# Changes to a minibinder against an Escherichia SMI1/KNR4 family protein

The target is an SMI1/KNR4 family protein from Escherichia.

Target sequence: MSKFPIVKLHEKFTLVSWEPVLDYSGLGQLIKNYFHIAIHDEYLTFVTLMADVELKVMDSSWHIRIWGAAGCSEMNAAYHIQDYIPDALAIGDNEGGKVIFYAEGKEGFGLYLVGFDNVDLDDAVYIAPSLNALLIEGIGAEIFLAA

Starting binder sequence: MKSIEEIEKEIEEVLDKYRDVLKKIVDGMSREEFVELLVKLADAHDESTNEVFKLFVAGLIIELVELWGEKQ

Co-folded model of the target and the binder:
């Protein structure tokens, strides 16, 4: 069984589950469909190594899930993310009705959180400047506790 | 006959041996050229029925992305 590749996961997170990448159709499709959005390099790295990753936040019952490439394409299409925020890319969720996405928001470019039922950048909450800032440095982890 | 794990390790060793050449290639690429290469490698991986070829392409994708990340 493959080892979980994030060796420096911040102590605020506990790994619940993860999936290895078994094929690359998801990566190819993600790039083909969302190339124009300039997929963030840290997320590109993530999806070459891992599919879905689920983490527990700060010993709470709150979870976050970061989607693999196939899930990313499916969820962005299913929830019409780009119809509401054209340059955003959704990359995960809180397993409680909120979507995690990269966008240029009020705090600049970074990760934001908003409800799937109201995908609107004006209502989005800033999480962190990047995926590594969140997962390795722990920046913005507390945002998920208020969700 | 070698196990999957032995083949994967040998592939990693080969890719490590040529790491400097791969780095020079990646360093010379624009982002658009790089992601186009990834799409082609992903397609090649998934279209193949040759397990050793698939393992090699997967290893190559991982190493190229690592090298790309070092460029930044």
């Amino acid at each position: 069984m493959s080892k979980f590749p994030i060796v420096k996961l911040h102590e605020k997170f506990t790994l619940v589950s993860w999936e290895p990448v078994l094929d690359y159709s998801g990566l190819g499709q993600l790039i083909k469909n969302y190339f124009h959005i300039a997929i963030h390099d840290e997320y590109l790295t993530f999806v070459t190594l891992m599919a879905d990753v689920e983490l527990k936040v700060m010993d709470s019952s709150w979870h976050i899930r970061i989607w693999g490439a196939a899930g990313c394409s499916e969820m962005n299409a299913a929830y019409h993310i780009q119809d509401y925020i054209p340059d955003a890319l959704a990359i995960g969720d809180n397993e409680g009705g909120k979507v995690i996405f990269y966008a240029e928001g009020k705090e600049g470019f970074g990760l934001y959180l908003v409800g799937f039922d109201n995908v609107d950048l004006d209502d989005a909450v800033y999480i962190a400047p990047s995926l590594n800032a969140l997962l390795i440095e722990g920046i913005g982890a507390e945002i998920f506790l208020a969700a | 006959m070698k196990s999957i794990e032995e083949i994967e390790k040998e592939i990693e060793e080969v890719l490590d041996k040529y790491r400097d050449v791969l780095k020079k290639i990646v360093d010379g690429m624009s982002r658009e050229e790089f992601v186009e290469l990834l799409v082609k490698l992903a397609d090649a991986h998934d279209e193949s029925t040759n397990e050793v070829f698939k393992l090699f392409v997967a290893g190559l994708i991982i190493e190229l992305v690592e090298l790309w990340g070092e460029k930044q």

All structures and binding outcomes here are computational predictions, and none is measured.

## Candidate 1: D46I+W68R

Binder D46, on helix 2, lies against target D23, Y24 and S25 and hydrogen-bonds to the backbone of the latter two, while binder W68, on helix 3, hydrogen-bonds to target D41. Changing both gives a predicted loss, so the starting design remains the running best.

No reliable binding pose emerges. Losing the hydrogen bonds may outweigh any relief of repulsion between D46 and target D23, but the two changes cannot be judged separately.

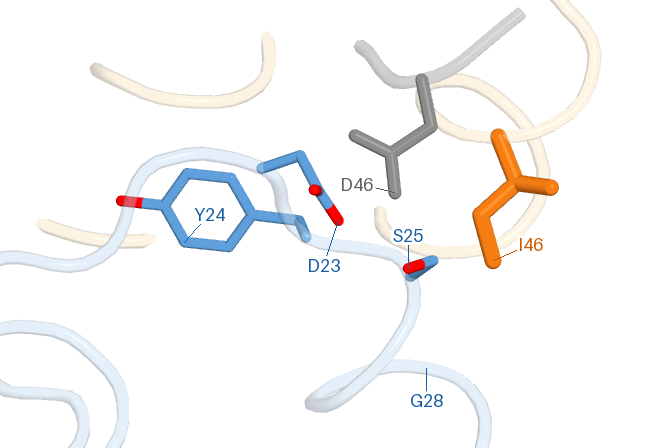
D46I beside target D23, Y24, S25 and G28, with the old side chain gray, the new one orange and target residues blue. In every panel, a dashed line is a polar contact in that particular model; the text goes by what most predictions agree on, which may be fewer bonds.

## Candidate 2: H45Q

Binder H45, on helix 2, rests against the target loop at D23 and Y24. Glutamine outperforms it in silico, and H45Q is carried forward.

Q45 keeps the Y24 contact and hydrogen-bonds to the backbone of target L22 and Y24. Neighboring binder D46 gives up its backbone hydrogen bonds and its contact with Y24. The flexible amide probably makes a better partner for this loop's exposed backbone.

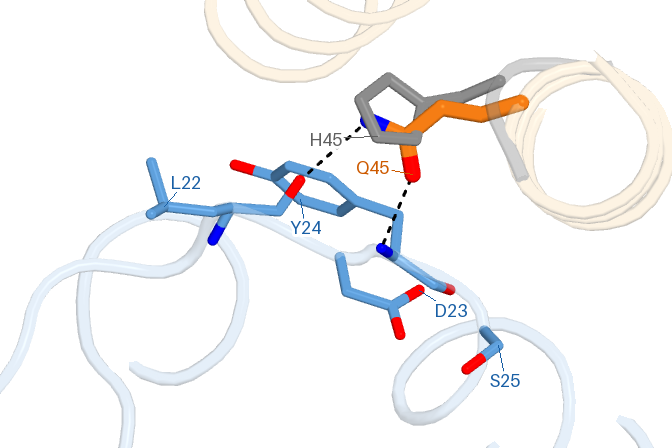
H45Q with target L22, D23, Y24 and S25.

## Candidate 3: D43N

On helix 2, binder D43 forms a salt bridge with target K32. Replacing it with asparagine brings a large predicted loss, and D43 stays.

The binder cannot be placed with confidence. Asparagine is nearly the same size as aspartate but neutral, which suggests that the negative charge is what matters here.

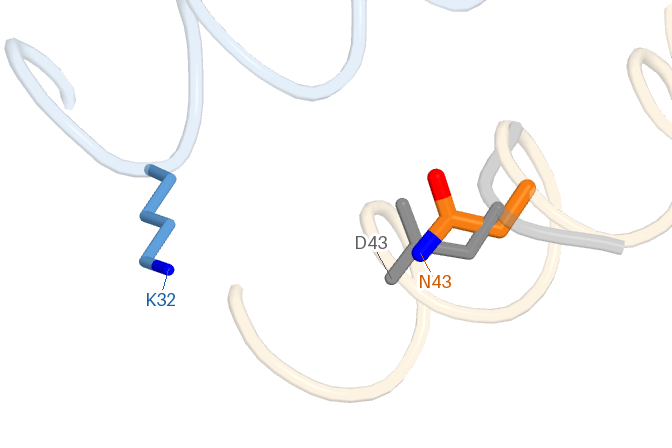
D43N with target K32.

## Candidate 4: V39W

Binder V39 sits on helix 2 against target I31 and K32. With tryptophan there, the candidate underperforms the running best by a wide margin in silico and is dropped.

W39 touches the same two residues, and binder I62 loses a contact with target M1. These contacts do little to explain the loss, though the bulky ring may fit poorly where valine sits.

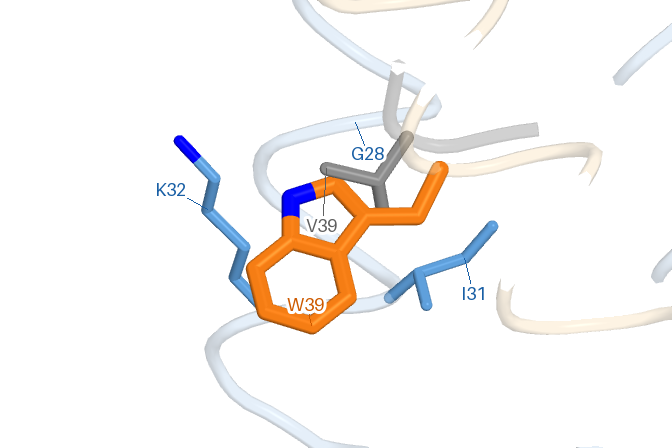
V39W with target G28, I31 and K32.

## Candidate 5: I61Q

This change puts glutamine in place of binder I61, which meets target Y24 from helix 3. The result is a large predicted loss, so isoleucine is retained.

There is no dependable pose to inspect. A polar amide is plausibly a poor substitute for a hydrophobic side chain beside the tyrosine ring.

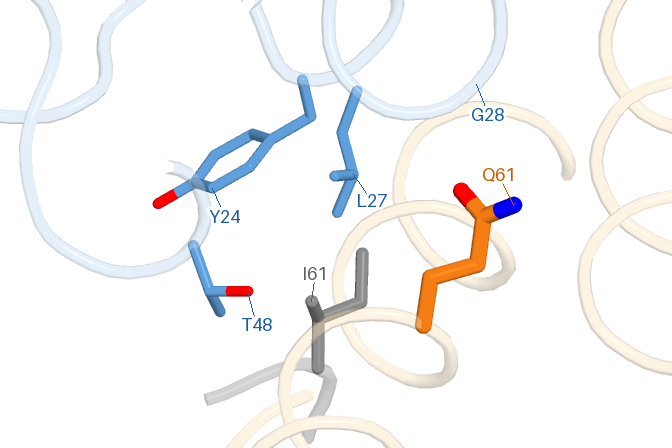
I61Q with target Y24, L27, G28 and T48.

## Candidate 6: E8M

Binder E8, on helix 1, only grazes target M1. Methionine performs about the same in silico and is not adopted.

M8 makes no lasting target contact, while binder D46 no longer sits close to target D23 or touches S25. Position 8 seems too peripheral to matter much.

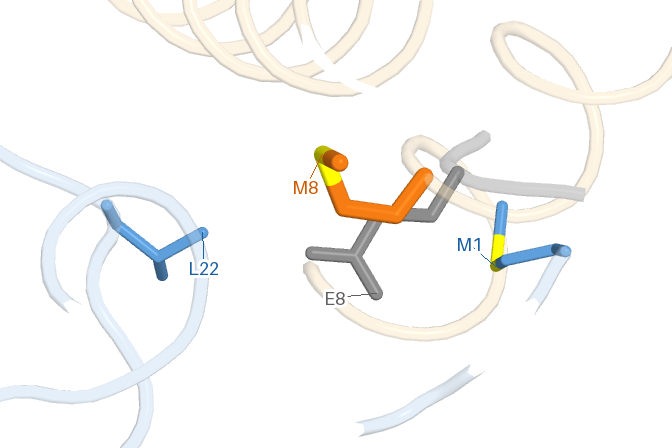
E8M with target M1 and L22.

## Candidate 7: R31K

From helix 2, binder R31 hydrogen-bonds to the backbone of target I39 and forms a salt bridge with target D41. Lysine yields a predicted gain, so R31K joins H45Q in the running best.

K31 preserves both interactions and also touches target F35. The slimmer side chain may bring its positive charge into this site more comfortably.

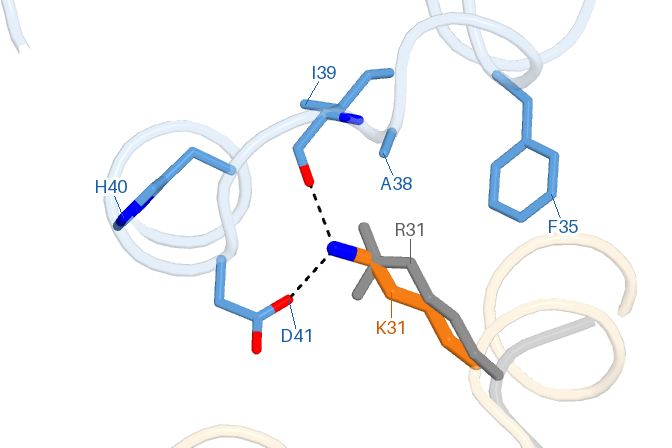
R31K with target F35, A38, I39, H40 and D41.

## Candidate 8: Q45M

In the running best, binder Q45 lies against target Y24 and hydrogen-bonds to its backbone. Methionine badly underperforms in silico, and Q45 is kept.

M45 still touches Y24, but without the hydrogen bond, and the binder shifts. Binder A42 and V65 gain contacts with target L27 and L44, respectively, while binder K31 loses both polar interactions and V35 leaves target I31. The amide probably helps hold the whole interface in register.

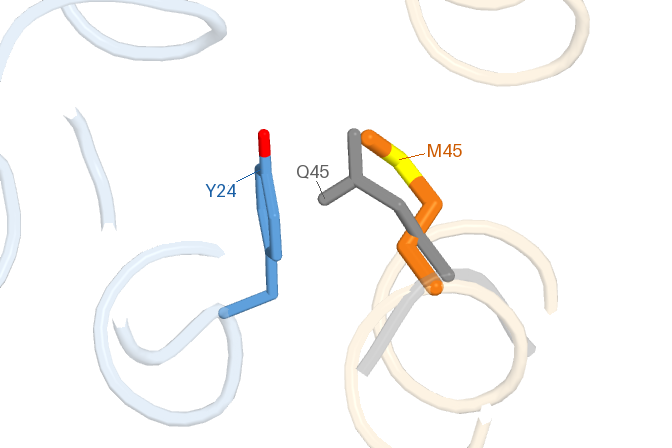
Q45M with target Y24, the old binder superimposed on the new pose.

## Candidate 9: D46Y

Binder D46 now touches target S25 and sits near the like charge of target D23. Exchanging it for tyrosine produces a large predicted loss, leaving the running best as it is.

Y46 rests against D23 and S25, so the contacts offer no clear cause. As in candidate 1, removing the apparent repulsion fails to help, perhaps because this spot suits a small polar residue.

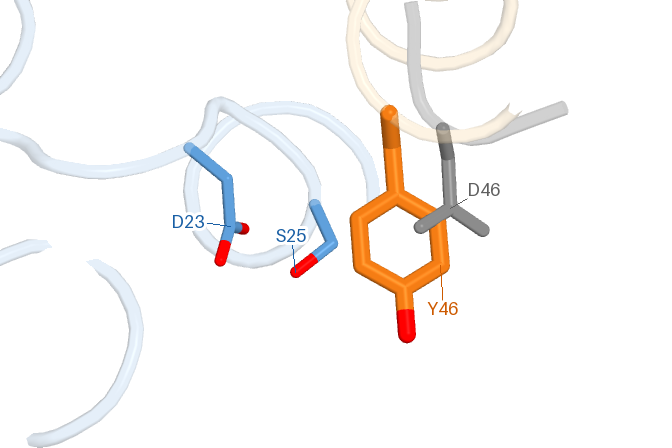
D46Y with target D23 and S25.

## Candidate 10: E8S

Serine replaces binder E8, which has no stable target contact in the running best. The prediction is essentially unchanged, and E8 stays.

S8 also makes no stable contact, although binder Q45 regains a hydrogen bond to the target L22 backbone that comes and goes between models. Together with E8M, this suggests that position 8 contributes little.

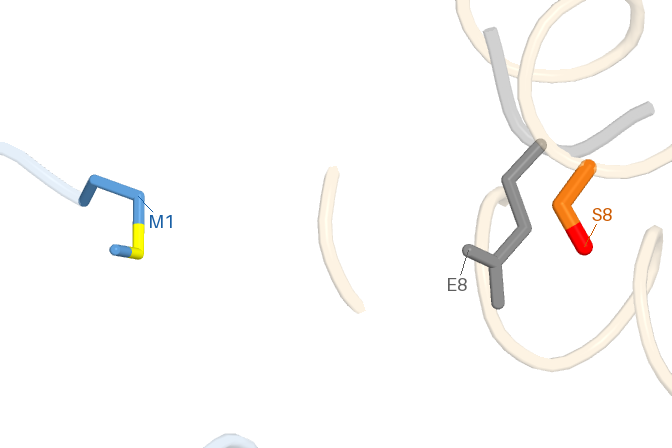
E8S with target M1.

## Candidate 11: A58I+I62E

Both changes fall on helix 3, where binder A58 touches target Y24 and binder I62 touches target L49. The pair underperforms heavily in silico and is discarded.

The prediction settles on no trustworthy pose. Isoleucine could crowd Y24, and glutamate could place a charge against hydrophobic L49. Either or both may be responsible.

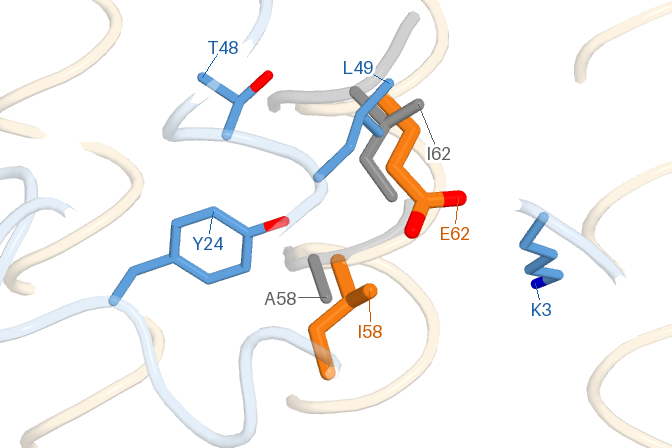
A58I+I62E with target K3, Y24, T48 and L49.

## Candidate 12: V35L+E36S

On helix 2, binder V35 contacts target I31 and F35, whereas binder E36 has no consistent partner. Together the changes give a predicted gain, and both enter the running best.

L35 lies against target I31, S36 just brushes target F35, and binder Q45 again bonds to the target L22 backbone. The longer leucine may fill the space by I31 better, but removing the glutamate could also help, and neither change is tested alone.

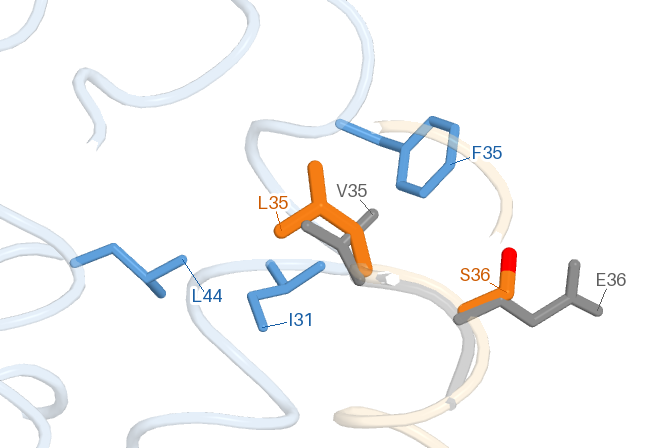
V35L+E36S with target I31, F35 and L44.

## Candidate 13: L35K

Binder L35, which rests on target I31, becomes lysine. A large predicted loss follows, so leucine remains.

K35 touches target I31 and F35, and binder Q45 loses its bond to target L22. The lysine chain can reach this hydrophobic surface, but its charged tip is probably costly to bury there.

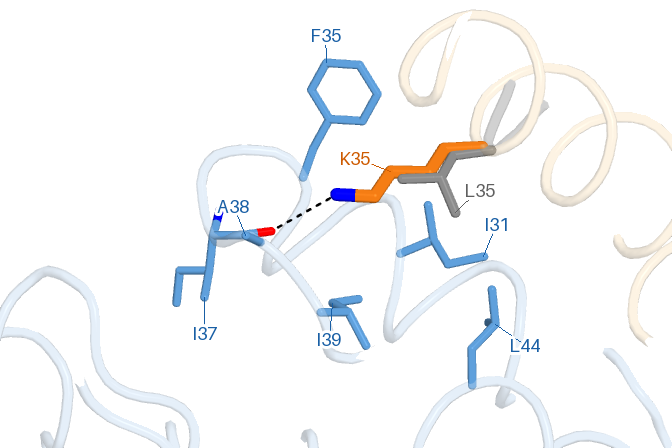
L35K with target I31, F35, I37, A38, I39 and L44.

## Candidate 14: A58W+V65N

Binder A58 meets target Y24, and binder V65, further along helix 3, meets target T45 and T48. This candidate underperforms the running best in silico, and neither change is kept.

W58 touches target L22 and Y24 and hydrogen-bonds to the V21 backbone. N65 keeps both threonine contacts and adds a hydrogen bond to T45. Among other adjustments, binder Q45 gains contact with target D23 but loses its L22 bond and its packing against Y24. The tryptophan may be displacing Q45, though the more polar N65 could also carry a cost.

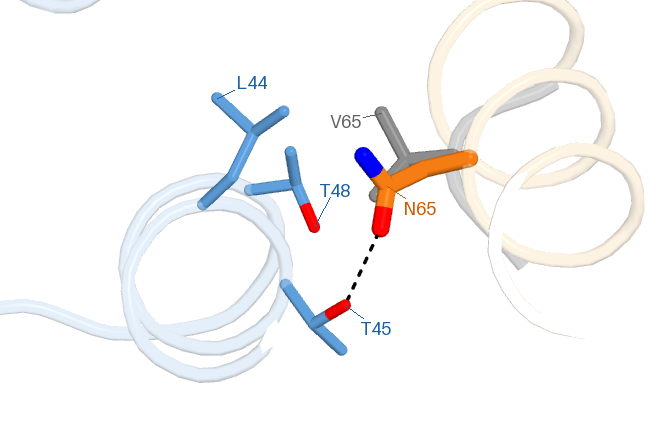
V65N with target L44, T45 and T48.

## Candidate 15: L38I

Binder L38, on helix 2, nestles against target I31 and L44. Isoleucine comes out about level in silico, so the running best keeps leucine.

I38 touches target L27 and I31, while binder L35 picks up the contact with target L44. This hydrophobic patch appears to tolerate a different shape of the same size.

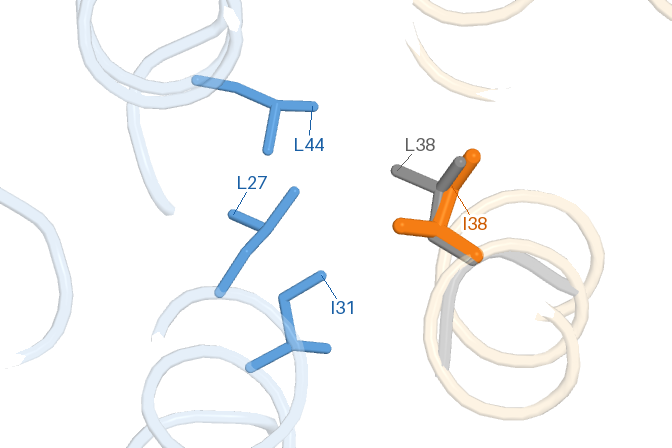
L38I with target L27, I31 and L44.

## Candidate 16: K31E

This change reverses the charge of binder K31, the partner of target D41 and the I39 backbone. The predicted loss is large, and lysine stays.

No convincing pose is found. Glutamate would be expected to repel D41 and cannot donate a hydrogen bond to the backbone, as both lysine and arginine can.

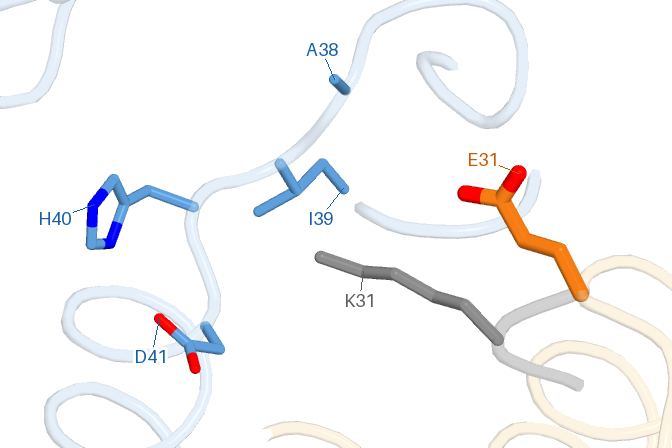
K31E with target A38, I39, H40 and D41.

## Candidate 17: Q45H

Binder Q45, which touches target Y24 and bonds to the L22 and Y24 backbone, returns to the starting histidine. The reversion strongly underperforms in silico and is not carried forward.

H45 touches Y24 without either hydrogen bond. Binder D46 resumes its contacts with target D23 and Y24, including the Y24 backbone bond, but apparently cannot compensate. With histidine and methionine both falling short, glutamine's hydrogen bonding is its likely advantage.

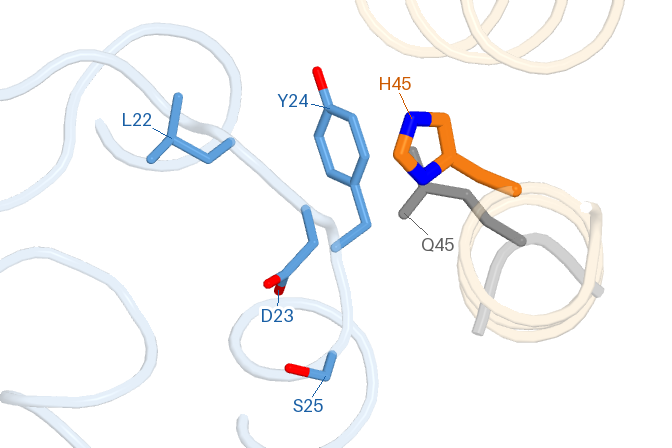
Q45H with target L22, D23, Y24 and S25.

## Candidate 18: E32K+L35A

Binder E32 lies against target F35, and binder L35 against target I31, both from helix 2. Changing them together causes a large predicted loss, and the running best stands.

Binder K32 still touches target F35, as does A35, but position 35 no longer reaches target I31. That lost hydrophobic contact is a plausible cause, although the charge reversal may contribute.

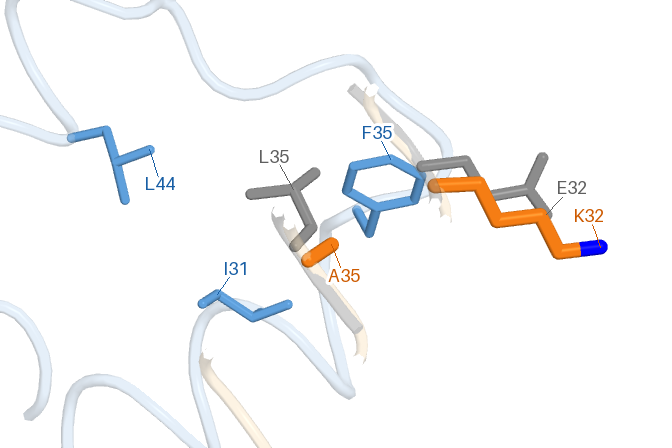
E32K+L35A with target I31, F35 and L44.

## Candidate 19: I62G+Q72D

Binder I62 contacts target T48 and L49, and Q72, at the binder's C-terminus, touches target D41. In silico the candidate underperforms by a large margin, so both changes are dropped.

Neither new residue holds a target contact. Glycine removes a hydrophobic side chain and may loosen helix 3, while aspartate may be repelled by D41. Their shares of the loss are unknown.

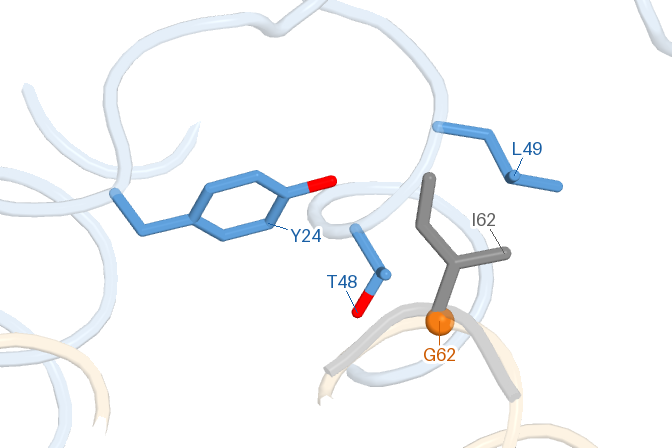
I62G with target Y24, T48 and L49.

## The resulting design: R31K+V35L+E36S+H45Q

The overall best is candidate 12, which shows a large predicted gain over the start and has a confidently modelled interface.

Final binder sequence: MKSIEEIEKEIEEVLDKYRDVLKKIVDGMSKEEFLSLLVKLADAQDESTNEVFKLFVAGLIIELVELWGEKQ

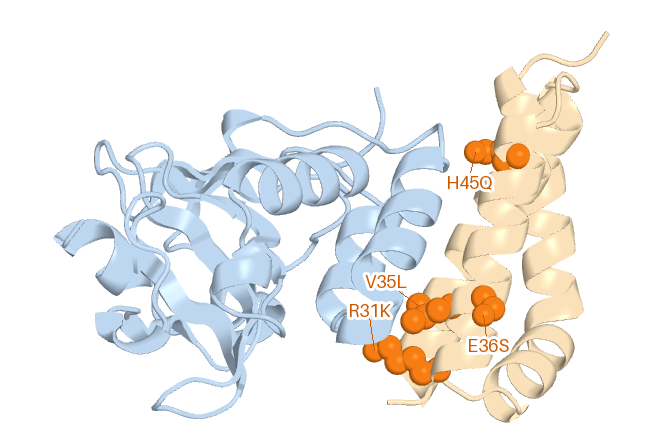
The whole final complex, with the target pale blue, the binder pale orange and the side chains that differ from the start as orange spheres.

## What this target wants from a binder

The predictions favor polar anchors along binder helix 2. Position 31 needs a positive charge, preferably lysine, for target D41 and the I39 backbone. Position 43 favors a negative charge opposite target K32, and position 45 favors glutamine, which bonds to the target backbone at Y24 and, less consistently, L22.

Between these anchors, medium-sized aliphatic residues at binder positions 35, 38 and 39 cover target I31. Leucine at 35 does well in combination with serine at 36, either leucine or isoleucine serves at 38, and valine is preferred to tryptophan at 39. On helix 3, the best design keeps A58 and I61 against target Y24, I62 and V65 over target T45, T48 and L49, and W68 beside target D41. Of these helix 3 residues, only I61 is tested alone. Binder position 8 appears indifferent to the changes tried.

The predictions argue against neutralizing or reversing the charged anchors, putting polar residues into the hydrophobic contacts, and placing large aromatic rings at binder positions 39 or 46. D46 is best kept despite its nearness to target D23, and extra contacts alone do not ensure a predicted gain.